# A nanobody against formimidoyltransferase-cyclodeaminase

The target was a tetrapod formimidoyltransferase-cyclodeaminase, an enzyme linking histidine breakdown to folate metabolism; the sequence used may represent just one domain. The site lay on helices, with one stretch running from glutamate and lysine through small nonpolar residues to another glutamate, and a second contributing phenylalanine, glutamine, isoleucine and arginine.

Target sequence: MKLPKNTPEERDSRTAALQEGLKQAVAVPLALAETVSPLWPALQELALCGNLACRSDLQVAAKALEMGVFGAYFNVLINLRDVTDDVFKDQIRQRVSSLLQEAKTQVALVLDSLETRQE

Starting nanobody: QVQLVESGGGSVQAGGSLRLSCAASGSTKGLLQMAWFRQAPGKGREGVAVISFSTFYADAVKGRFTISQDNAKNTLYLQMNSLKPEDTAMYYCAATERFFLGELSLLPENYDYWGQGTQVTVSS

Backbone model:
Amino acid sequence: MKLPKNTPEERDSRTAALQEGLKQAVAVPLALAETVSPLWPALQELALCGNLACRSDLQVAAKALEMGVFGAYFNVLINLRDVTDDVFKDQIRQRVSSLLQEAKTQVALVLDSLETRQE
Amino acid sequence: QVQLVESGGGSVQAGGSLRLSCAASGSTKGLLQMAWFRQAPGKGREGVAVISFSTFYADAVKGRFTISQDNAKNTLYLQMNSLKPEDTAMYYCAATERFFLGELSLLPENYDYWGQGTQVTVSS
């Protein structure tokens, strides 16, 4: 690692590299939360049409996925703190909030579907 | 409500270069990733290059292709150098409001909006 020099070009390059690293730190938990979104239709299909002997497994899976999205949501917000690109921050904040709201809604649907069938 | 229109395709000899463009219009503020895909005759669509705040490339094009976009993020580019006959394909611009890393970003099922494509033909 070479010693930093205090030229404008070297400070600008170091600042850009720091910001890129901060955006990567945001990207990892966001990408994890994105992998959950396509699973909701499969869980709902299982809740409506699947083997009811697995009801508790589906209930636990739905809540575990919601917890995963919830954890990713907070990790994204923490890592956004020092990002200076306001357009990026606003886009990411909107997307991760949407993913959390989706998870809450989908969990409720899965659980309601399982209750309806159990009668 | 995003429309994508590709341009810049054509015919070149092996070793040549082309630059593809994709103009995006409509409700583009929610887009988080844009990408180039390609489809050779008789094959499925395969991811070529992806851009968000960083870039990702399929192995087959690393070092030869460069994805970029302008400051407004309304135009996506693909600079294709050292072209080979196996690069012959219909090239598609794609965009999504979702965010993926690595190999997941090259999967066509992860993209919401698609252009109509531009043909690239590389002759030996």

Residues are numbered sequentially along each chain, not by an antibody scheme. Each round tested one replacement in the parent, the best design up to that point. All structures and binding effects were computed and would need confirming at the bench.

## CDR3 and CDR2 at the edges of the site

In round 1, p.Arg98Lys within the binder's CDR3 was predicted to favor binding. Both side chains rested against the target's Glu34, and both suit an acidic neighbor by carrying a positive charge. The unchanged contact did not explain the gain, but Lys98 was carried forward.

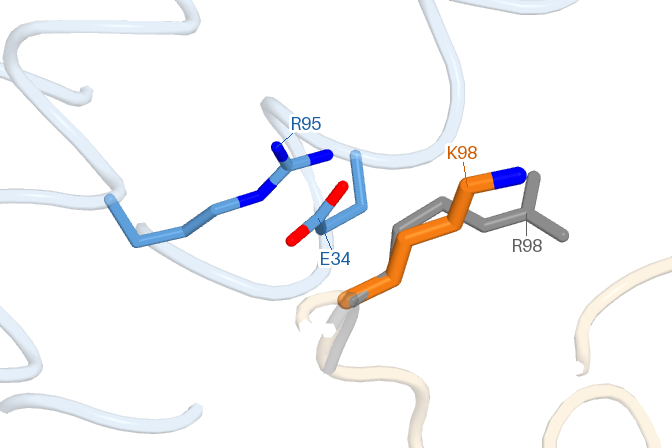
The p.Arg98Lys replacement, with the old side chain in gray, the new in orange and target Glu34 and Arg95 in blue. Here and below, any dashes link polar atoms that lie close in one sampled model; the text counts only contacts that most of the models share.

Predicted binding under p.Ser54Lys, in round 2, was improved. The short CDR2 serine had only grazed the target's Gln24, whereas lysine formed a hydrogen bond with it. Its longer reach probably brought a donor within range of the glutamine, and Lys54 joined the parent.

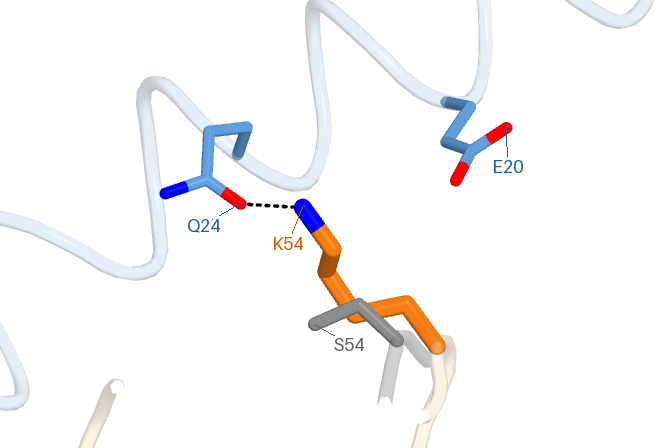
The p.Ser54Lys replacement beside target Glu20 and Gln24.

## CDR3 along the helix face

In round 3, p.Phe99Arg probably impaired binding severely, according to the prediction. The binder's Phe99 had lain against target Ala27, Leu30 and Ala31 while its backbone hydrogen-bonded to Glu34. With arginine, no reliable pose emerged, perhaps because this nonpolar patch could not compensate for stripping water from a charge.

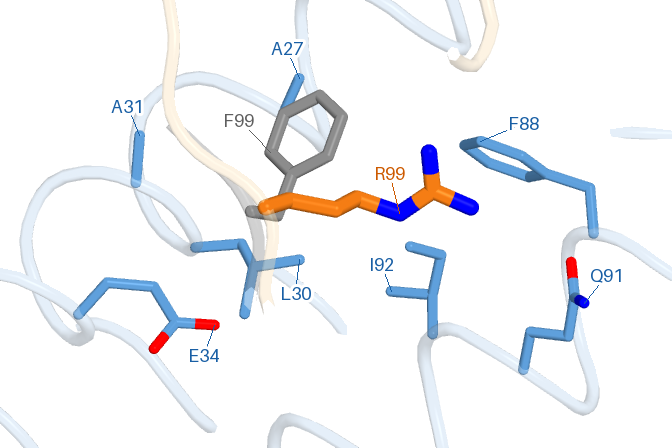
The p.Phe99Arg variant, overlaid on the earlier pose, near target Ala27, Leu30, Ala31 and Glu34.

For p.Leu101Ile, in round 4, binding was expected to be about on par with the parent's. The binder's leucine had covered target Ala27, Val28 and Ala31; isoleucine kept Val28 and Ala31 but let go of Ala27. Equal size and similar hydrophobicity apparently sufficed, but with no clear gain the parent kept Leu101.

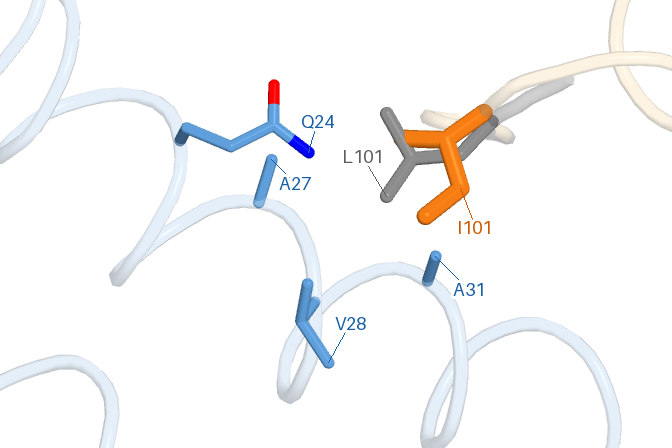
The p.Leu101Ile replacement with target Ala27, Val28 and Ala31.

Against the parent, round 5's p.Phe99Val was predicted to leave a much poorer binder. Valine retained target Ala27 and Leu30 and the backbone bond to Glu34, but lost Ala31. Elsewhere, binder Leu32 gained target Ile92, binder Phe53 lost target Glu20, and binder Lys54 merely touched Gln24 instead of hydrogen-bonding to it. A short, branched side chain may have filled the space poorly and shifted the other loops.

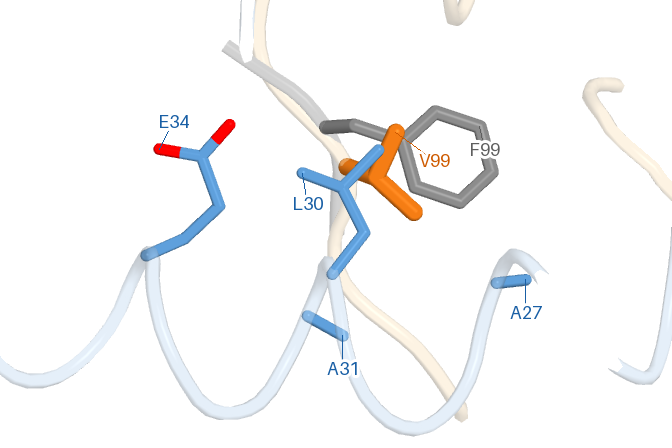
The p.Phe99Val replacement with target Ala27, Leu30, Ala31 and Glu34.

In round 6, p.Phe100Gly was predicted to disfavor binding strongly. The binder's ring had leaned on target Glu34, and without it the complex could not be placed with confidence. Glycine both removes side-chain surface and loosens the backbone, so either effect could have been responsible.

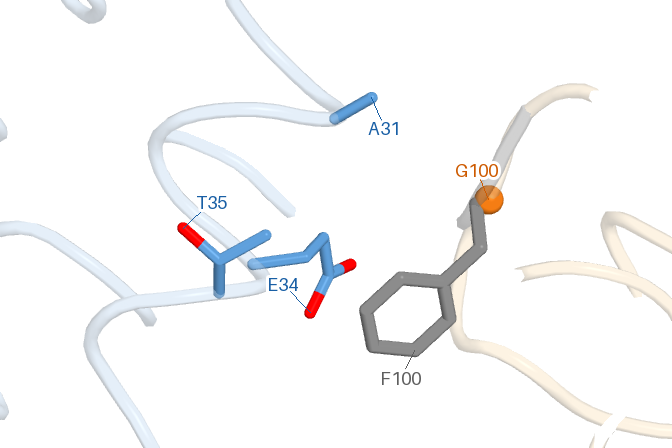
The p.Phe100Gly replacement near target Ala31, Glu34 and Thr35.

Modelled binding under p.Phe99Tyr, in round 7, was impaired. Tyrosine kept target Ala27, Leu30 and the backbone bond to Glu34, lost Ala31, reached Phe88 and Ile92, and hydrogen-bonded to the backbone of Lys23. The binder's Leu31 gained a backbone bond to target Gln91, and its Leu32 met Ile92. However, binder Phe53 lost Phe88 and binder Lys54 lost its bond to Gln24. Accommodating the hydroxyl may have cost CDR2 more than the new contacts repaid.

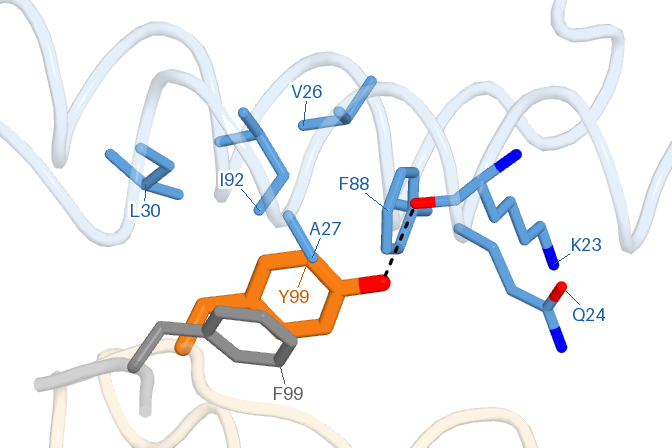
The p.Phe99Tyr replacement among target Lys23, Ala27, Leu30, Phe88 and Ile92.

Round 8's p.Leu101Val probably impaired binding, by the computed estimate. Valine still touched target Ala27 and Ala31 but no longer Val28, while binder Leu32 picked up Ile92. Since isoleucine had been tolerated, the likelier problem was valine's smaller size rather than its branching.

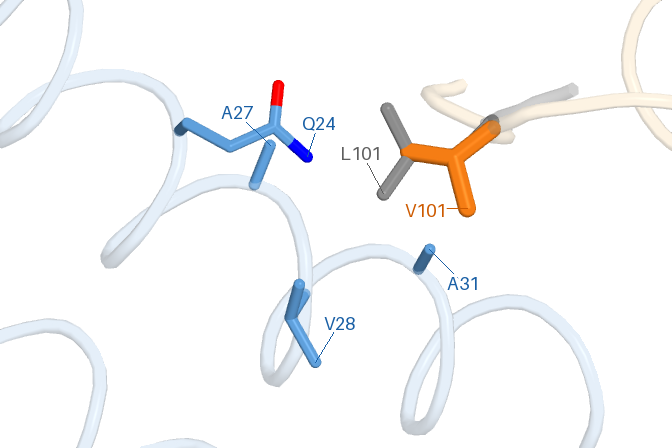
The p.Leu101Val replacement with target Ala27, Val28 and Ala31.

For p.Leu101Asn, in round 9, binding was expected to be far weaker than the parent's. No dependable pose was found. Asparagine is close to leucine in shape, but the side chains of target Ala27, Val28 and Ala31 offer its amide no hydrogen-bond partners, suggesting that this position needed nonpolar character as well as bulk.

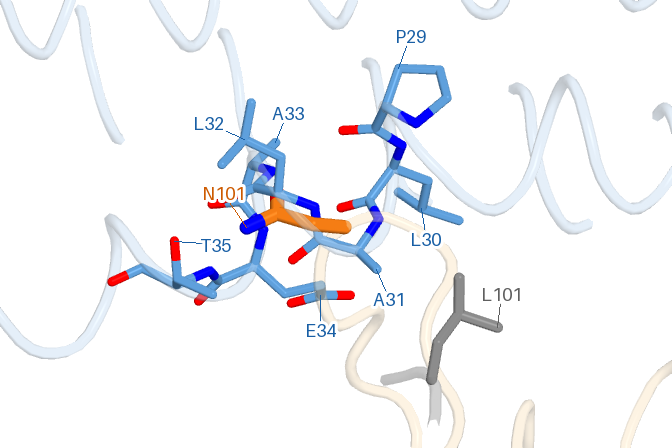
The p.Leu101Asn variant, overlaid on the earlier pose, beside the target stretch from Pro29 to Thr35.

Compared with the parent, round 10's p.Phe99Lys was predicted to give a far poorer binder. Like arginine, lysine yielded no trustworthy pose. Together they suggested that a positive charge was unwelcome over target Ala27 and Leu30, even with Glu34 nearby.

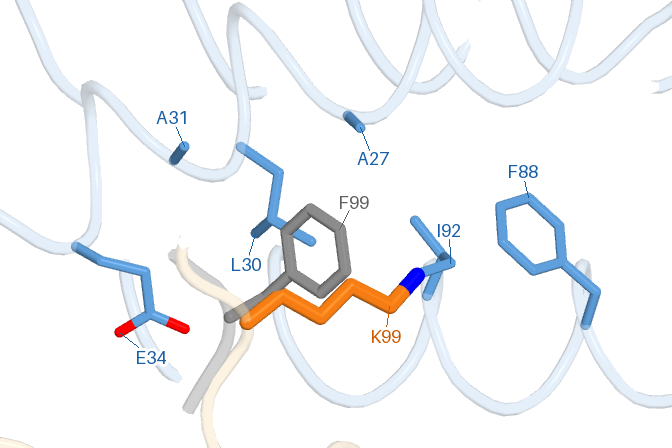
The p.Phe99Lys variant, overlaid on the earlier pose, near target Ala27, Leu30, Ala31 and Glu34.

In round 11, p.Phe99Met was predicted to favor binding, and it was carried forward. Methionine held target Ala27, Leu30 and the backbone bond to Glu34, giving up Ala31. Binder Leu31 gained a backbone bond to target Gln91, and binder Leu32 reached Ile92.

Those gains alone could not explain the result, because tyrosine had produced them too, and valine had touched the same target residues as methionine. Unlike either, methionine came without losses in CDR2. Its long, flexible, nonpolar chain may have fitted the patch without disturbing neighboring loops.

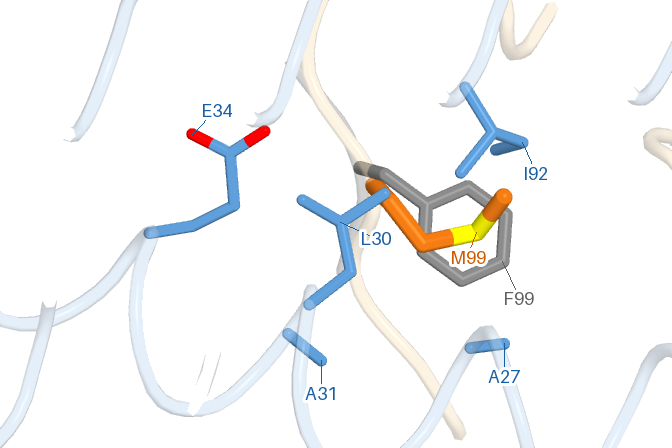
The p.Phe99Met replacement with target Ala27, Leu30, Ala31, Glu34 and Ile92.

Computed binding under p.Leu101Gly, in round 12, was severely impaired. Glycine left no side chain to cover target Ala27, Val28 and Ala31, and the pose became uncertain. This agreed with a need for nonpolar bulk, although added loop flexibility may have contributed.

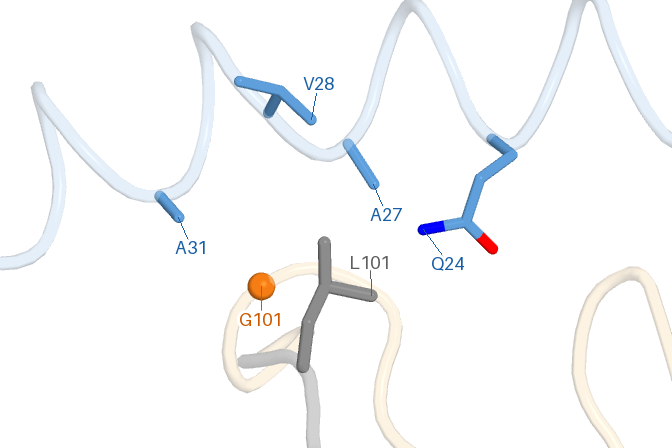
The p.Leu101Gly replacement near target Ala27, Val28 and Ala31.

## CDR1 and CDR2 around Phe88 and Gln91

In round 13, p.Leu32Phe probably impaired binding, as modelled. At this CDR1 position, phenylalanine touched target Gln91, Ile92 and Arg95, just as leucine had. The contacts therefore gave no explanation, though a larger, rigid ring may have fitted less comfortably.

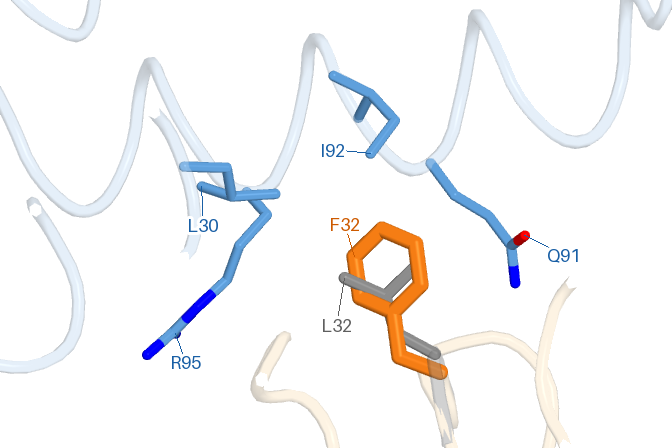
The p.Leu32Phe replacement with target Gln91, Ile92 and Arg95.

For p.Phe53Ser, in round 14, binding was expected to be much weaker than the parent's. The CDR2 ring had spanned target Glu20, Lys23, Gln24, Ala27 and Phe88, whereas serine reached only Gln24. Binder Met99 gained target Ala31, but binder Leu31 lost its bond to Gln91. Even long polar residues have nonpolar stems, and the ring had probably shielded these while bridging to Phe88.

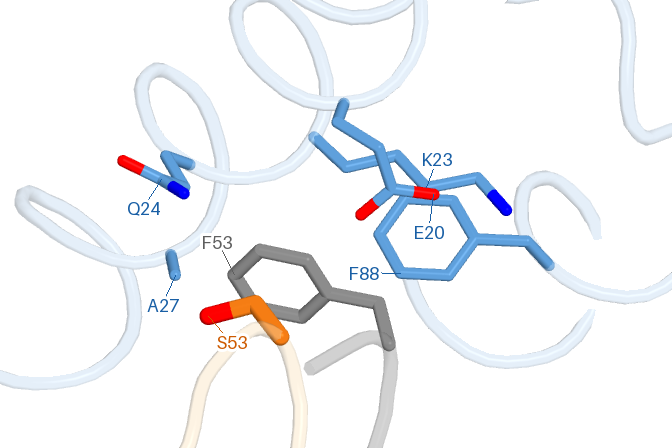
The p.Phe53Ser replacement with target Glu20, Lys23, Gln24, Ala27 and Phe88.

Against the parent, round 15's p.Leu31Phe was predicted to leave binding essentially unchanged. Both binder residues hydrogen-bonded to target Gln91 through their backbone, which plausibly made the side chain less important. The parent kept Leu31.

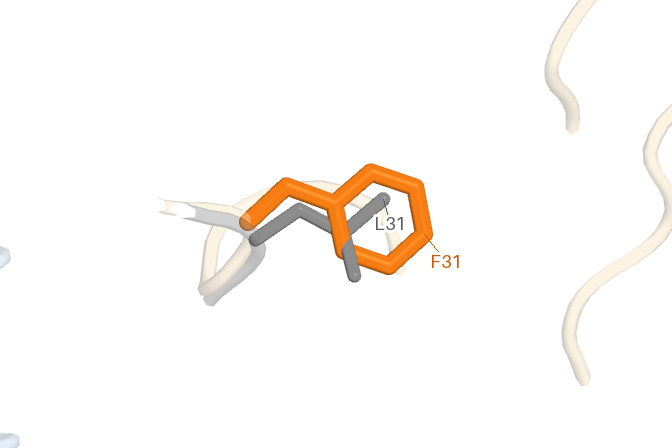
The p.Leu31Phe replacement, with no target residue close enough to be drawn.

## The interface as a whole

The best design was p.Ser54Lys + p.Arg98Lys + p.Phe99Met. It was predicted to bind far better than the starting nanobody, with moderate confidence in the modelled interface.

Final nanobody: QVQLVESGGGSVQAGGSLRLSCAASGSTKGLLQMAWFRQAPGKGREGVAVISFKTFYADAVKGRFTISQDNAKNTLYLQMNSLKPEDTAMYYCAATEKMFLGELSLLPENYDYWGQGTQVTVSS

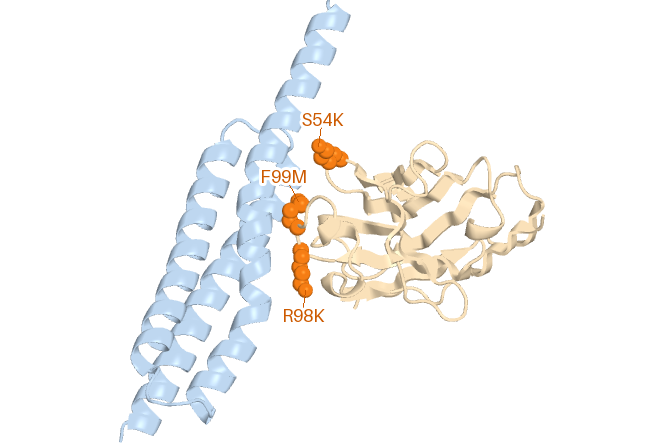
The final complex, with the target in pale blue, the binder in pale orange and side chains differing from the start as orange spheres.

The predictions favored nonpolar cover from CDR3 over the target's Ala27, Val28, Leu30 and Ala31. Binder position 99 did best with flexible methionine, followed by phenylalanine, while position 101 needed the bulk of leucine or isoleucine. Phe100 and Lys98 were the preferred neighbors of target Glu34.

In CDR2, they favored the broad ring of Phe53 between target Glu20 and Phe88. Lysine was preferred to serine at 54, although its bond to target Gln24 was not among the final model's main contacts. In CDR1, Leu32 suited target Gln91, Ile92 and Arg95, while binder Lys29 and Leu31 held Gln91 through their backbones.

The choices to avoid, by these predictions, were positive charge, valine or tyrosine at binder position 99; smaller or polar residues at 101; glycine at 100; serine at 53; and phenylalanine at 32.